Point mutations in a nanobody against an ASCH domain-containing protein

The target is an ASCH domain-containing protein from Levilactobacillus spicheri.

Target sequence: MTIDSFWHQFRIHHPAITTDTYDAYMLGAEGDVATADHLAALIKAGTKTATTSAYDLYGPDEPLPRVGEYSIVLDGHHQPVCVTQTVVVETVPFLQVSAEHAYHEGEGTRGLKEWRQVHREFFRQEYAASHRPFDEHHLPCVCEVFRVLD

Starting nanobody, numbered sequentially along the chain: QVQLQESGGGLVQPGGSLRLSCAASGRTSSTGGMGWFRQAPGKGREFVASIYLLTGETDYTDSVKGRFTISRDNAKNTMYLQMNNLKPEDTATYYCARAARDRYPFKEEDVTHWGQGTQVTVSS

A model of the two together, with the target as the first chain:
């Protein structure tokens, strides 16, 4: 099913939603199909209701996520899985991300310690790929909470 | 810094064909979208076609469906617009556009980088 067809089917079941504007994205590192499939399944199941991105890696003209925006989550083969709506956006330093946010990311033990270990390595790799110095003590994180609309 | 350079415009008779190219240079991502807009004299700039880099999904304005084909060569970081069966109403300056975000549909307001434009003239 194409992304456009998936959006139209979604709107048939949600007639109060009149926008035709949405984002589409795949989670995880580029080329990591297994991680993308896993994270998409967690979102569809309602286990994952939050995500985190690095503020400094947004381009100068690239807008941050905004409350009220709709997104289609893609699996590792770029197939649409579900629709989400952003309900909270907050930028906080990496070391100040809360245990509550880590829990809602829905990964592994859902604990803050594991969340930090995983995301430290993930962001280190993202910064290296962007040819930027990585410093977890100066790492503003865009913390996004969303609801799953299916 | 992303820079976009169009080529392939020119003068052609009705029914003819042209292939526009848009080469991107600088640091580019494998996400987001690219597209073509056109502007005829005295008119606003209008959407022609788009392609999303991650998914390969394409879209076209109704007046060009079946005649124009957008494609991309990822190895060359180049987007193409094959324009067949050209009509006088296709006469315009064609602009290559890049949007950094995977936002649908591809809208002018989401464009982050523009090319300088290439002229297409369809005249008998």

All structures and binding effects described here come from computational prediction, and none has been measured.

The first mutant is Y104->L, in CDR3 of the nanobody. In the starting design, which serves as the template, Y104 rests against target residues I3, Y22 and A24, and its backbone hydrogen bonds to the backbone of Y22. The modelled interface deteriorates sharply. The mutant cannot be placed reliably on the target, so there are no new contacts to read. Leucine is hydrophobic but shorter than tyrosine and not flat, so it probably cannot cover the same surface.

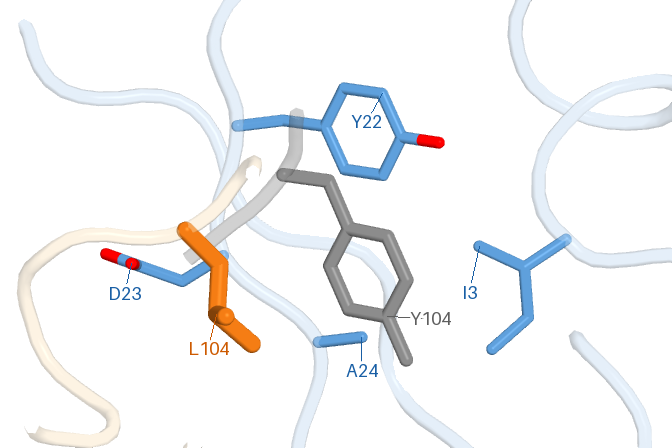
Y104->L laid onto the template's pose near target I3, Y22, D23 and A24, with the old side chain in gray, the new one in orange and target residues in blue. These views use one predicted model apiece and draw its polar contacts as dashes; the discussion ignores those that don't recur across predictions.

Y104->W puts a larger aromatic ring in the place where tyrosine meets target I3, Y22 and A24. This is expected to reduce affinity greatly. Again the model finds no dependable binding arrangement. Aromatic character alone seems insufficient, and the wider indole may not fit while the backbone stays paired with Y22.

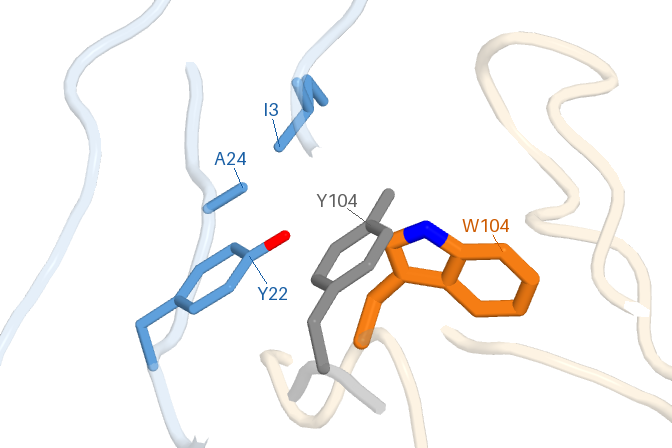
Y104->W laid onto the template's pose, with target I3, Y22 and A24.

R101->G removes a CDR3 side chain that forms salt bridges with target D23 and E69, lies against P63 and hydrogen bonds to the P63 backbone. The mutant is expected to be a much weaker binder. Its position on the target becomes uncertain. Glycine gives up the positive charge facing the acidic patch and also makes the loop more flexible, and either effect could contribute.

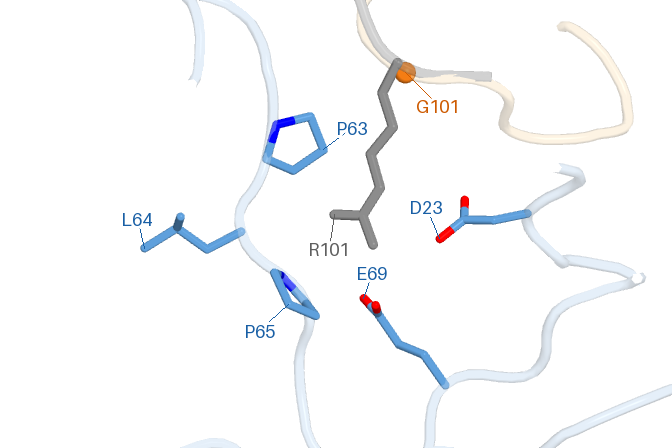
R101->G, with target D23, P63, L64, P65 and E69.

In CDR2, E57->D shortens an acidic side chain that lies against target T2 and I3 and hydrogen bonds to the I3 backbone. The modelled interface improves, and this mutant becomes the template. D57 only grazes I3, while over in CDR3, A100 gains contact with target E62. The contacts of E57 were evidently dispensable. The shorter side chain may let the nanobody settle a little differently, although that link is an inference.

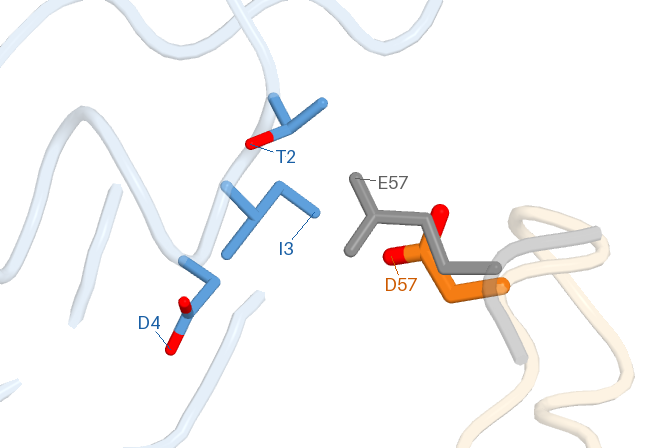
E57->D, with target T2, I3 and D4.

D102->S changes the CDR3 residue between R101 and R103. The aspartate meets the target through a hydrogen bond between its backbone and that of A24. The mutation is expected to enhance affinity and is carried forward alongside E57->D. Serine keeps the same backbone bond and adds nothing new, so the contacts do not account for the gain. A plausible reason is that a small neutral residue avoids holding a negative charge near an acidic surface that includes target D23.

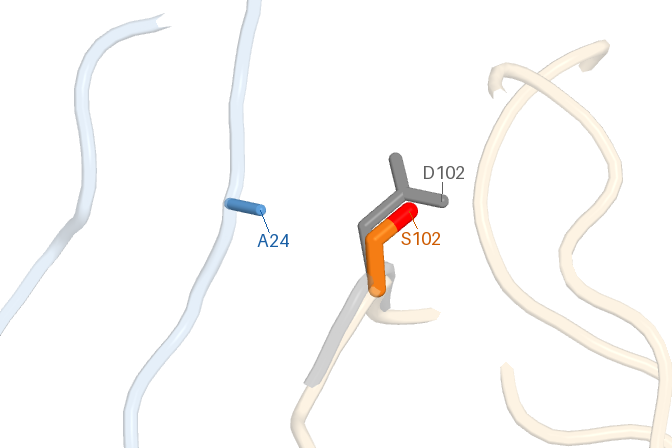
D102->S, with target A24.

On this template, Y104->Q substitutes a flexible polar side chain for the ring that covers target I3, Y22 and A24. A far weaker binder is predicted. The model offers no trustworthy placement for it. Glutamine can form hydrogen bonds, but it probably cannot replace the broad, flat surface of tyrosine.

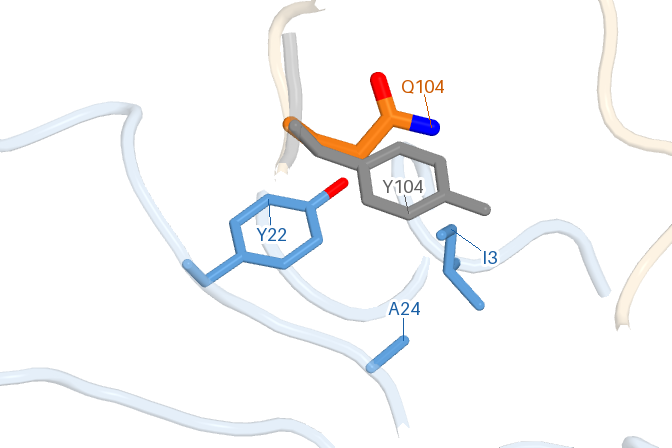
Y104->Q, with target I3, Y22 and A24.

S102->I places a branched hydrophobic residue where serine pairs its backbone with target A24. The modelled interface deteriorates severely. No well-defined complex emerges. Isoleucine branches right next to the main chain, and that bulk may be awkward where the two backbones need to approach closely.

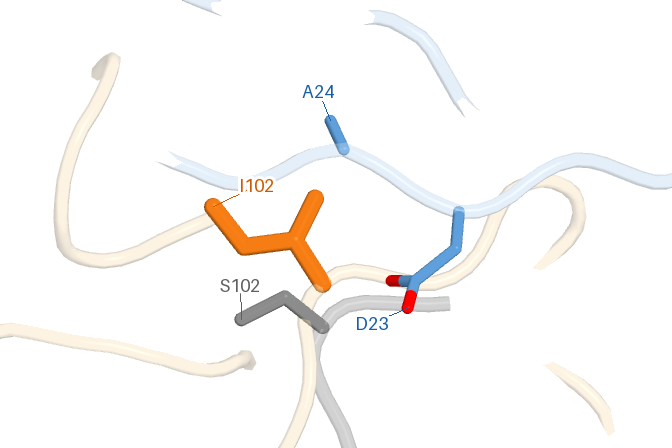
S102->I, with target D23 and A24.

Back in CDR2, L54->H replaces a leucine that leans against target H78. This mutation is expected to reduce affinity substantially. H54 makes a backbone hydrogen bond to H78 but loses the side-chain packing, and the neighbouring T55 now touches H78. Elsewhere, nanobody R27 loses a hydrogen bond to the backbone of target S130. The likeliest reading is that a polar ring is a poor substitute for a nonpolar side chain here, even with T55 making contact.

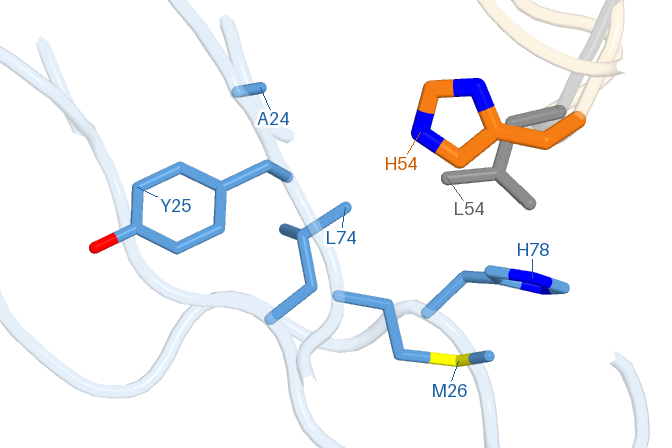
L54->H, with target A24, Y25, M26, L74 and H78.

S29->F introduces a large aromatic residue in CDR1, where the serine has no persistent contact with the target. The mutant is expected to be a stronger binder, and it becomes the template, now carrying S29->F/E57->D/D102->S. F29 makes no lasting target contact either, and the bond from R27 to the target S130 backbone is lost. The contacts do not explain the gain, though phenylalanine might help shape CDR1 from within the nanobody. Since the R27 bond can disappear in an improved design, its loss was probably not the main problem with L54->H.

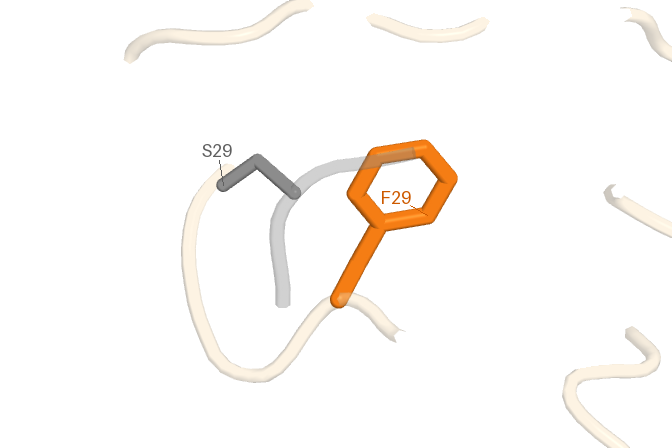
S29->F, with no target residue close enough to be drawn.

L54->N swaps leucine for a polar residue of similar size. In the current template, L54 both presses against target H78 and hydrogen bonds to it through its own backbone. The modelled interface deteriorates markedly. N54 retains the backbone bond but not the packing. As with histidine, the hydrogen bond alone appears unable to make up for the missing nonpolar contact.

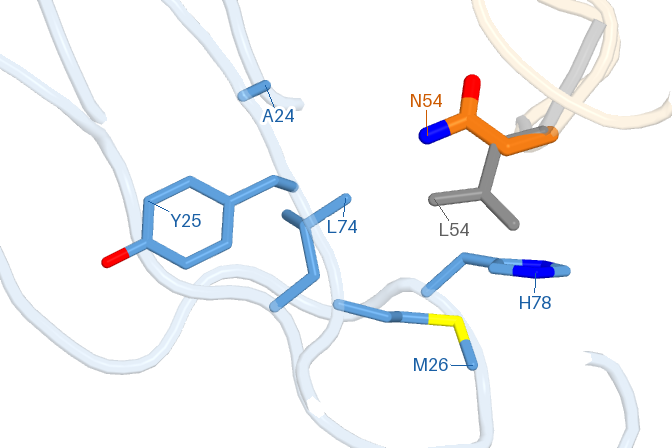
L54->N, with target A24, Y25, M26, L74 and H78.

Y104->W is tried again, now on the template with the CDR1, CDR2 and CDR3 mutations. Here Y104 lies against target Y22 and A24 and keeps its backbone pairing with Y22. A large drop in affinity is expected. The tryptophan mutant once more lacks a reliable docked position, which suggests that the difficulty is local to this site and is not relieved by the other mutations.

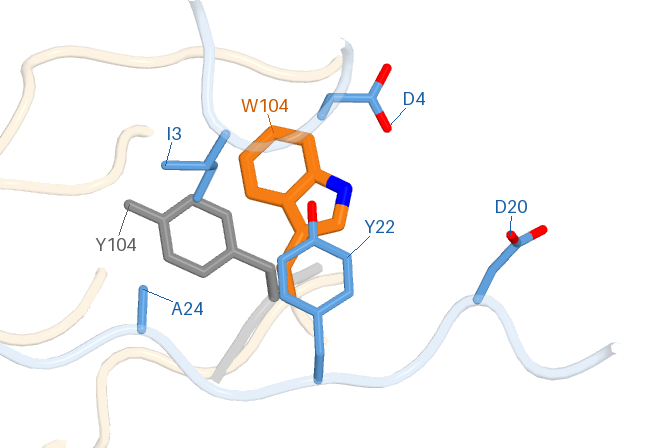
Y104->W, with target I3, D4, D20, Y22 and A24.

L54->M exchanges the branched leucine, with its packing and backbone bond to target H78, for an unbranched hydrophobic side chain. Predicted affinity is essentially unchanged, and the template keeps leucine. M54 still rests on H78 but lacks the backbone hydrogen bond. This complements the histidine and asparagine mutants, which have the bond without the packing and fare much worse. Together they point to nonpolar side-chain contact as the important contribution of position 54.

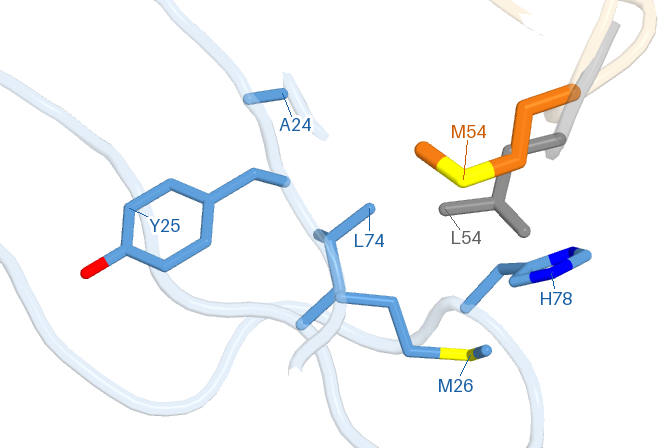
L54->M, with target A24, Y25, M26, L74 and H78.

Toward the end of CDR3, T112->N alters a threonine that sits against target D61. The modelled interface holds about level, and the mutation is not kept. N112 only brushes D61. That this contact can fade at no clear cost suggests that it is a peripheral one.

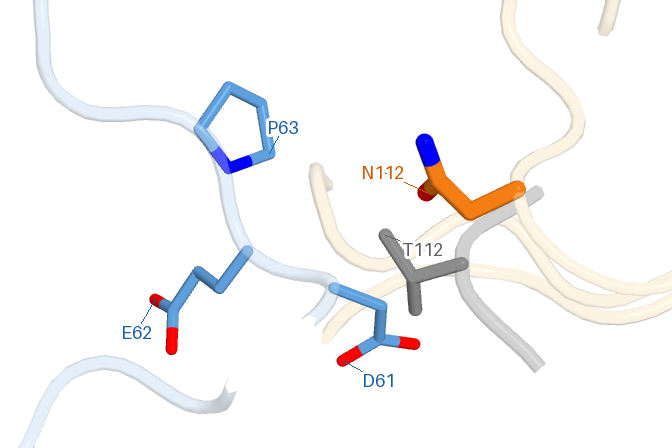
T112->N, with target D61, E62 and P63.

R103->Q neutralizes a CDR3 arginine that lies along target T21 and, like R101, forms salt bridges with D23 and E69. The result is expected to be a much weaker binder. Q103 preserves the contact with T21, but the salt bridges are gone. A neutral amide apparently cannot stand in for a positive charge facing these carboxylates, even with R101 still present.

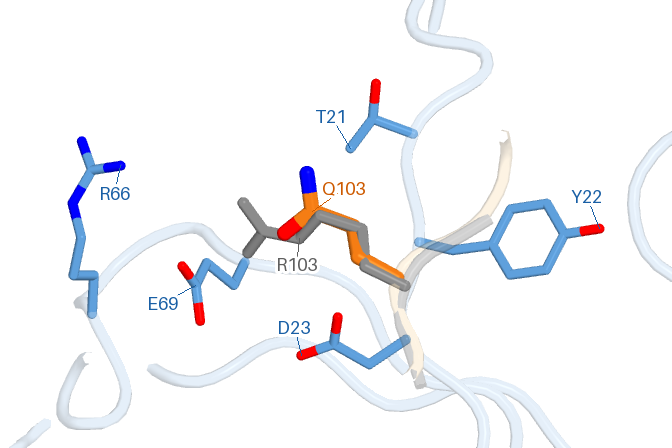
R103->Q, with target T21, Y22, D23, R66 and E69.

Y104->N puts a short polar residue in place of the tyrosine that covers target Y22 and A24 and pairs with the Y22 backbone. The modelled interface deteriorates drastically. As with leucine, tryptophan and glutamine, the binding arrangement is left unresolved. Any of these residues could in principle make the backbone bond, so the common result suggests that the size and shape of the tyrosine side chain help hold the loop in place.

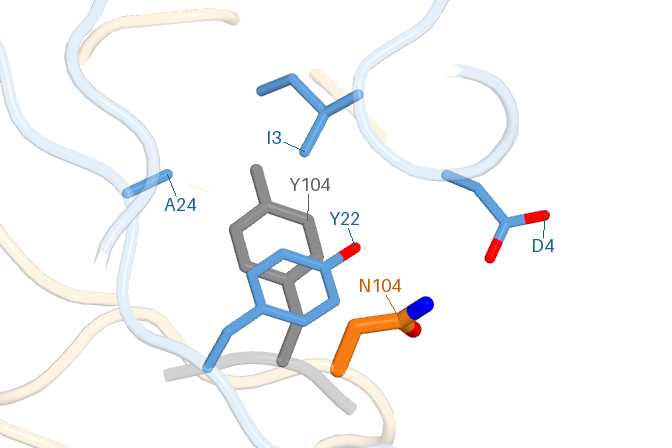
Y104->N laid onto the template's pose, with target I3, D4, Y22 and A24.

S102->I is revisited with F29 present, the serine still meeting target A24 backbone to backbone. The mutation is expected to reduce affinity by a wide margin. This time the complex is defined, and I102 keeps the backbone bond while adding side-chain contact with A24. The contacts therefore do not explain the loss. Crowding or strain from the branched side chain would fit both isoleucine results, and the example shows that an extra contact need not be a favorable one.

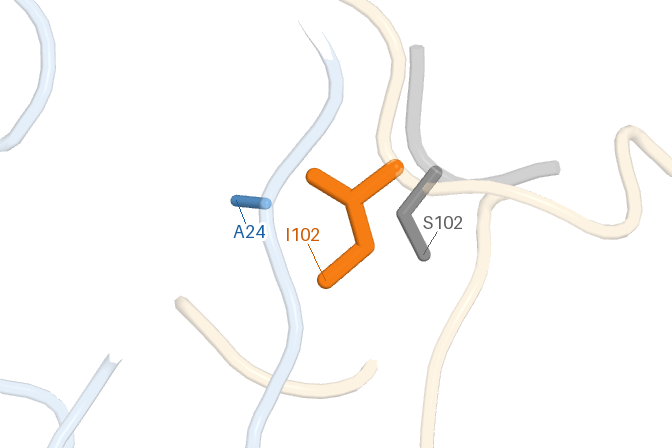
S102->I, with target A24.

R103->M keeps a long side chain but removes the charge from the arginine that touches target T21 and bridges to D23 and E69. The mutant is expected to be a weaker binder, although the loss is less severe than with glutamine. M103 lies against Y22 and D23 and forms no salt bridge. Its nonpolar contact may recover part of what is lost, but both replacements indicate that this site prefers a positive charge.

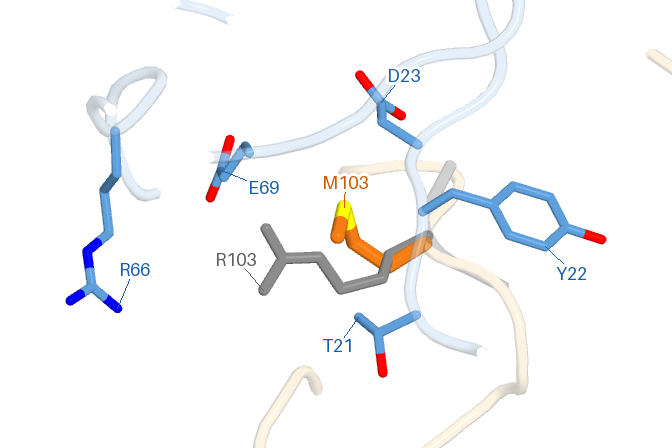
R103->M, with target T21, Y22, D23, R66 and E69.

S30->G removes a CDR1 side chain that hydrogen bonded to target E30 in the starting design but only skims it in the current template. Little change in affinity is expected, and the template stays as it is. G30 has no persistent target contact. The serine seems to contribute little in this background.

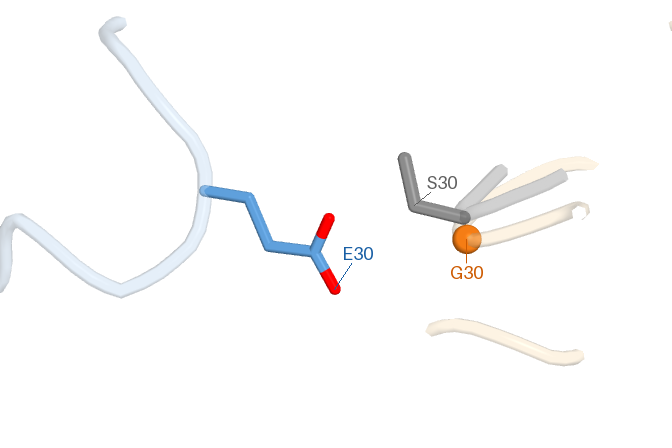
S30->G, with target E30.

The best design overall is S29->F/E57->D/D102->S. It is expected to be a far stronger binder than the starting nanobody, and its interface is predicted with confidence.

Final sequence: QVQLQESGGGLVQPGGSLRLSCAASGRTFSTGGMGWFRQAPGKGREFVASIYLLTGDTDYTDSVKGRFTISRDNAKNTMYLQMNNLKPEDTATYYCARAARSRYPFKEEDVTHWGQGTQVTVSS

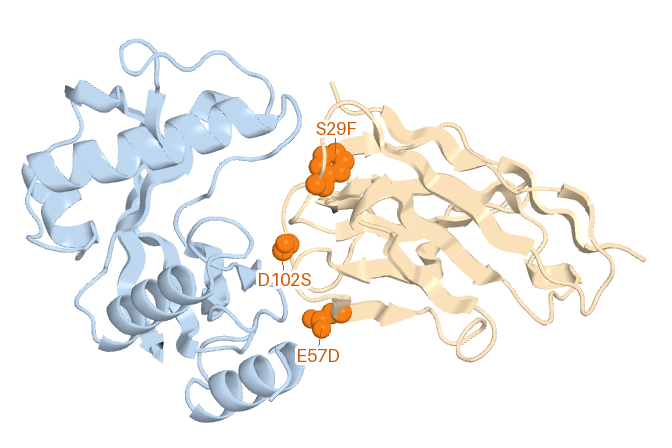
The whole final complex, with the target in pale blue, the nanobody in pale orange and the side chains that differ from the start as orange spheres.

The predictions favor a binder that lays CDR3 along target residues T21 to A24, with the backbones of nanobody positions 102 and 104 hydrogen bonded to those of A24 and Y22. Arginines at 101 and 103 face the acidic pair D23 and E69, and R101 also rests on P63. Position 102 does best with a small neutral residue such as serine, and position 104 needs tyrosine, among the residues tried, to cover Y22 and A24. In CDR2, position 54 calls for a nonpolar side chain, leucine or methionine, against target H78.

Around this core, nanobody K107 hydrogen bonds to target T21 and A100 touches E62, though neither was mutated. Positions 30 and 112 tolerate the changes tried. The models also prefer aspartate to glutamate at 57 and phenylalanine to serine at 29, even though neither new side chain makes appreciable contact with the target. They disfavor removing either arginine, replacing Y104, putting a polar residue at 54, and placing either a negative charge or, more strongly, a bulky branched side chain at 102.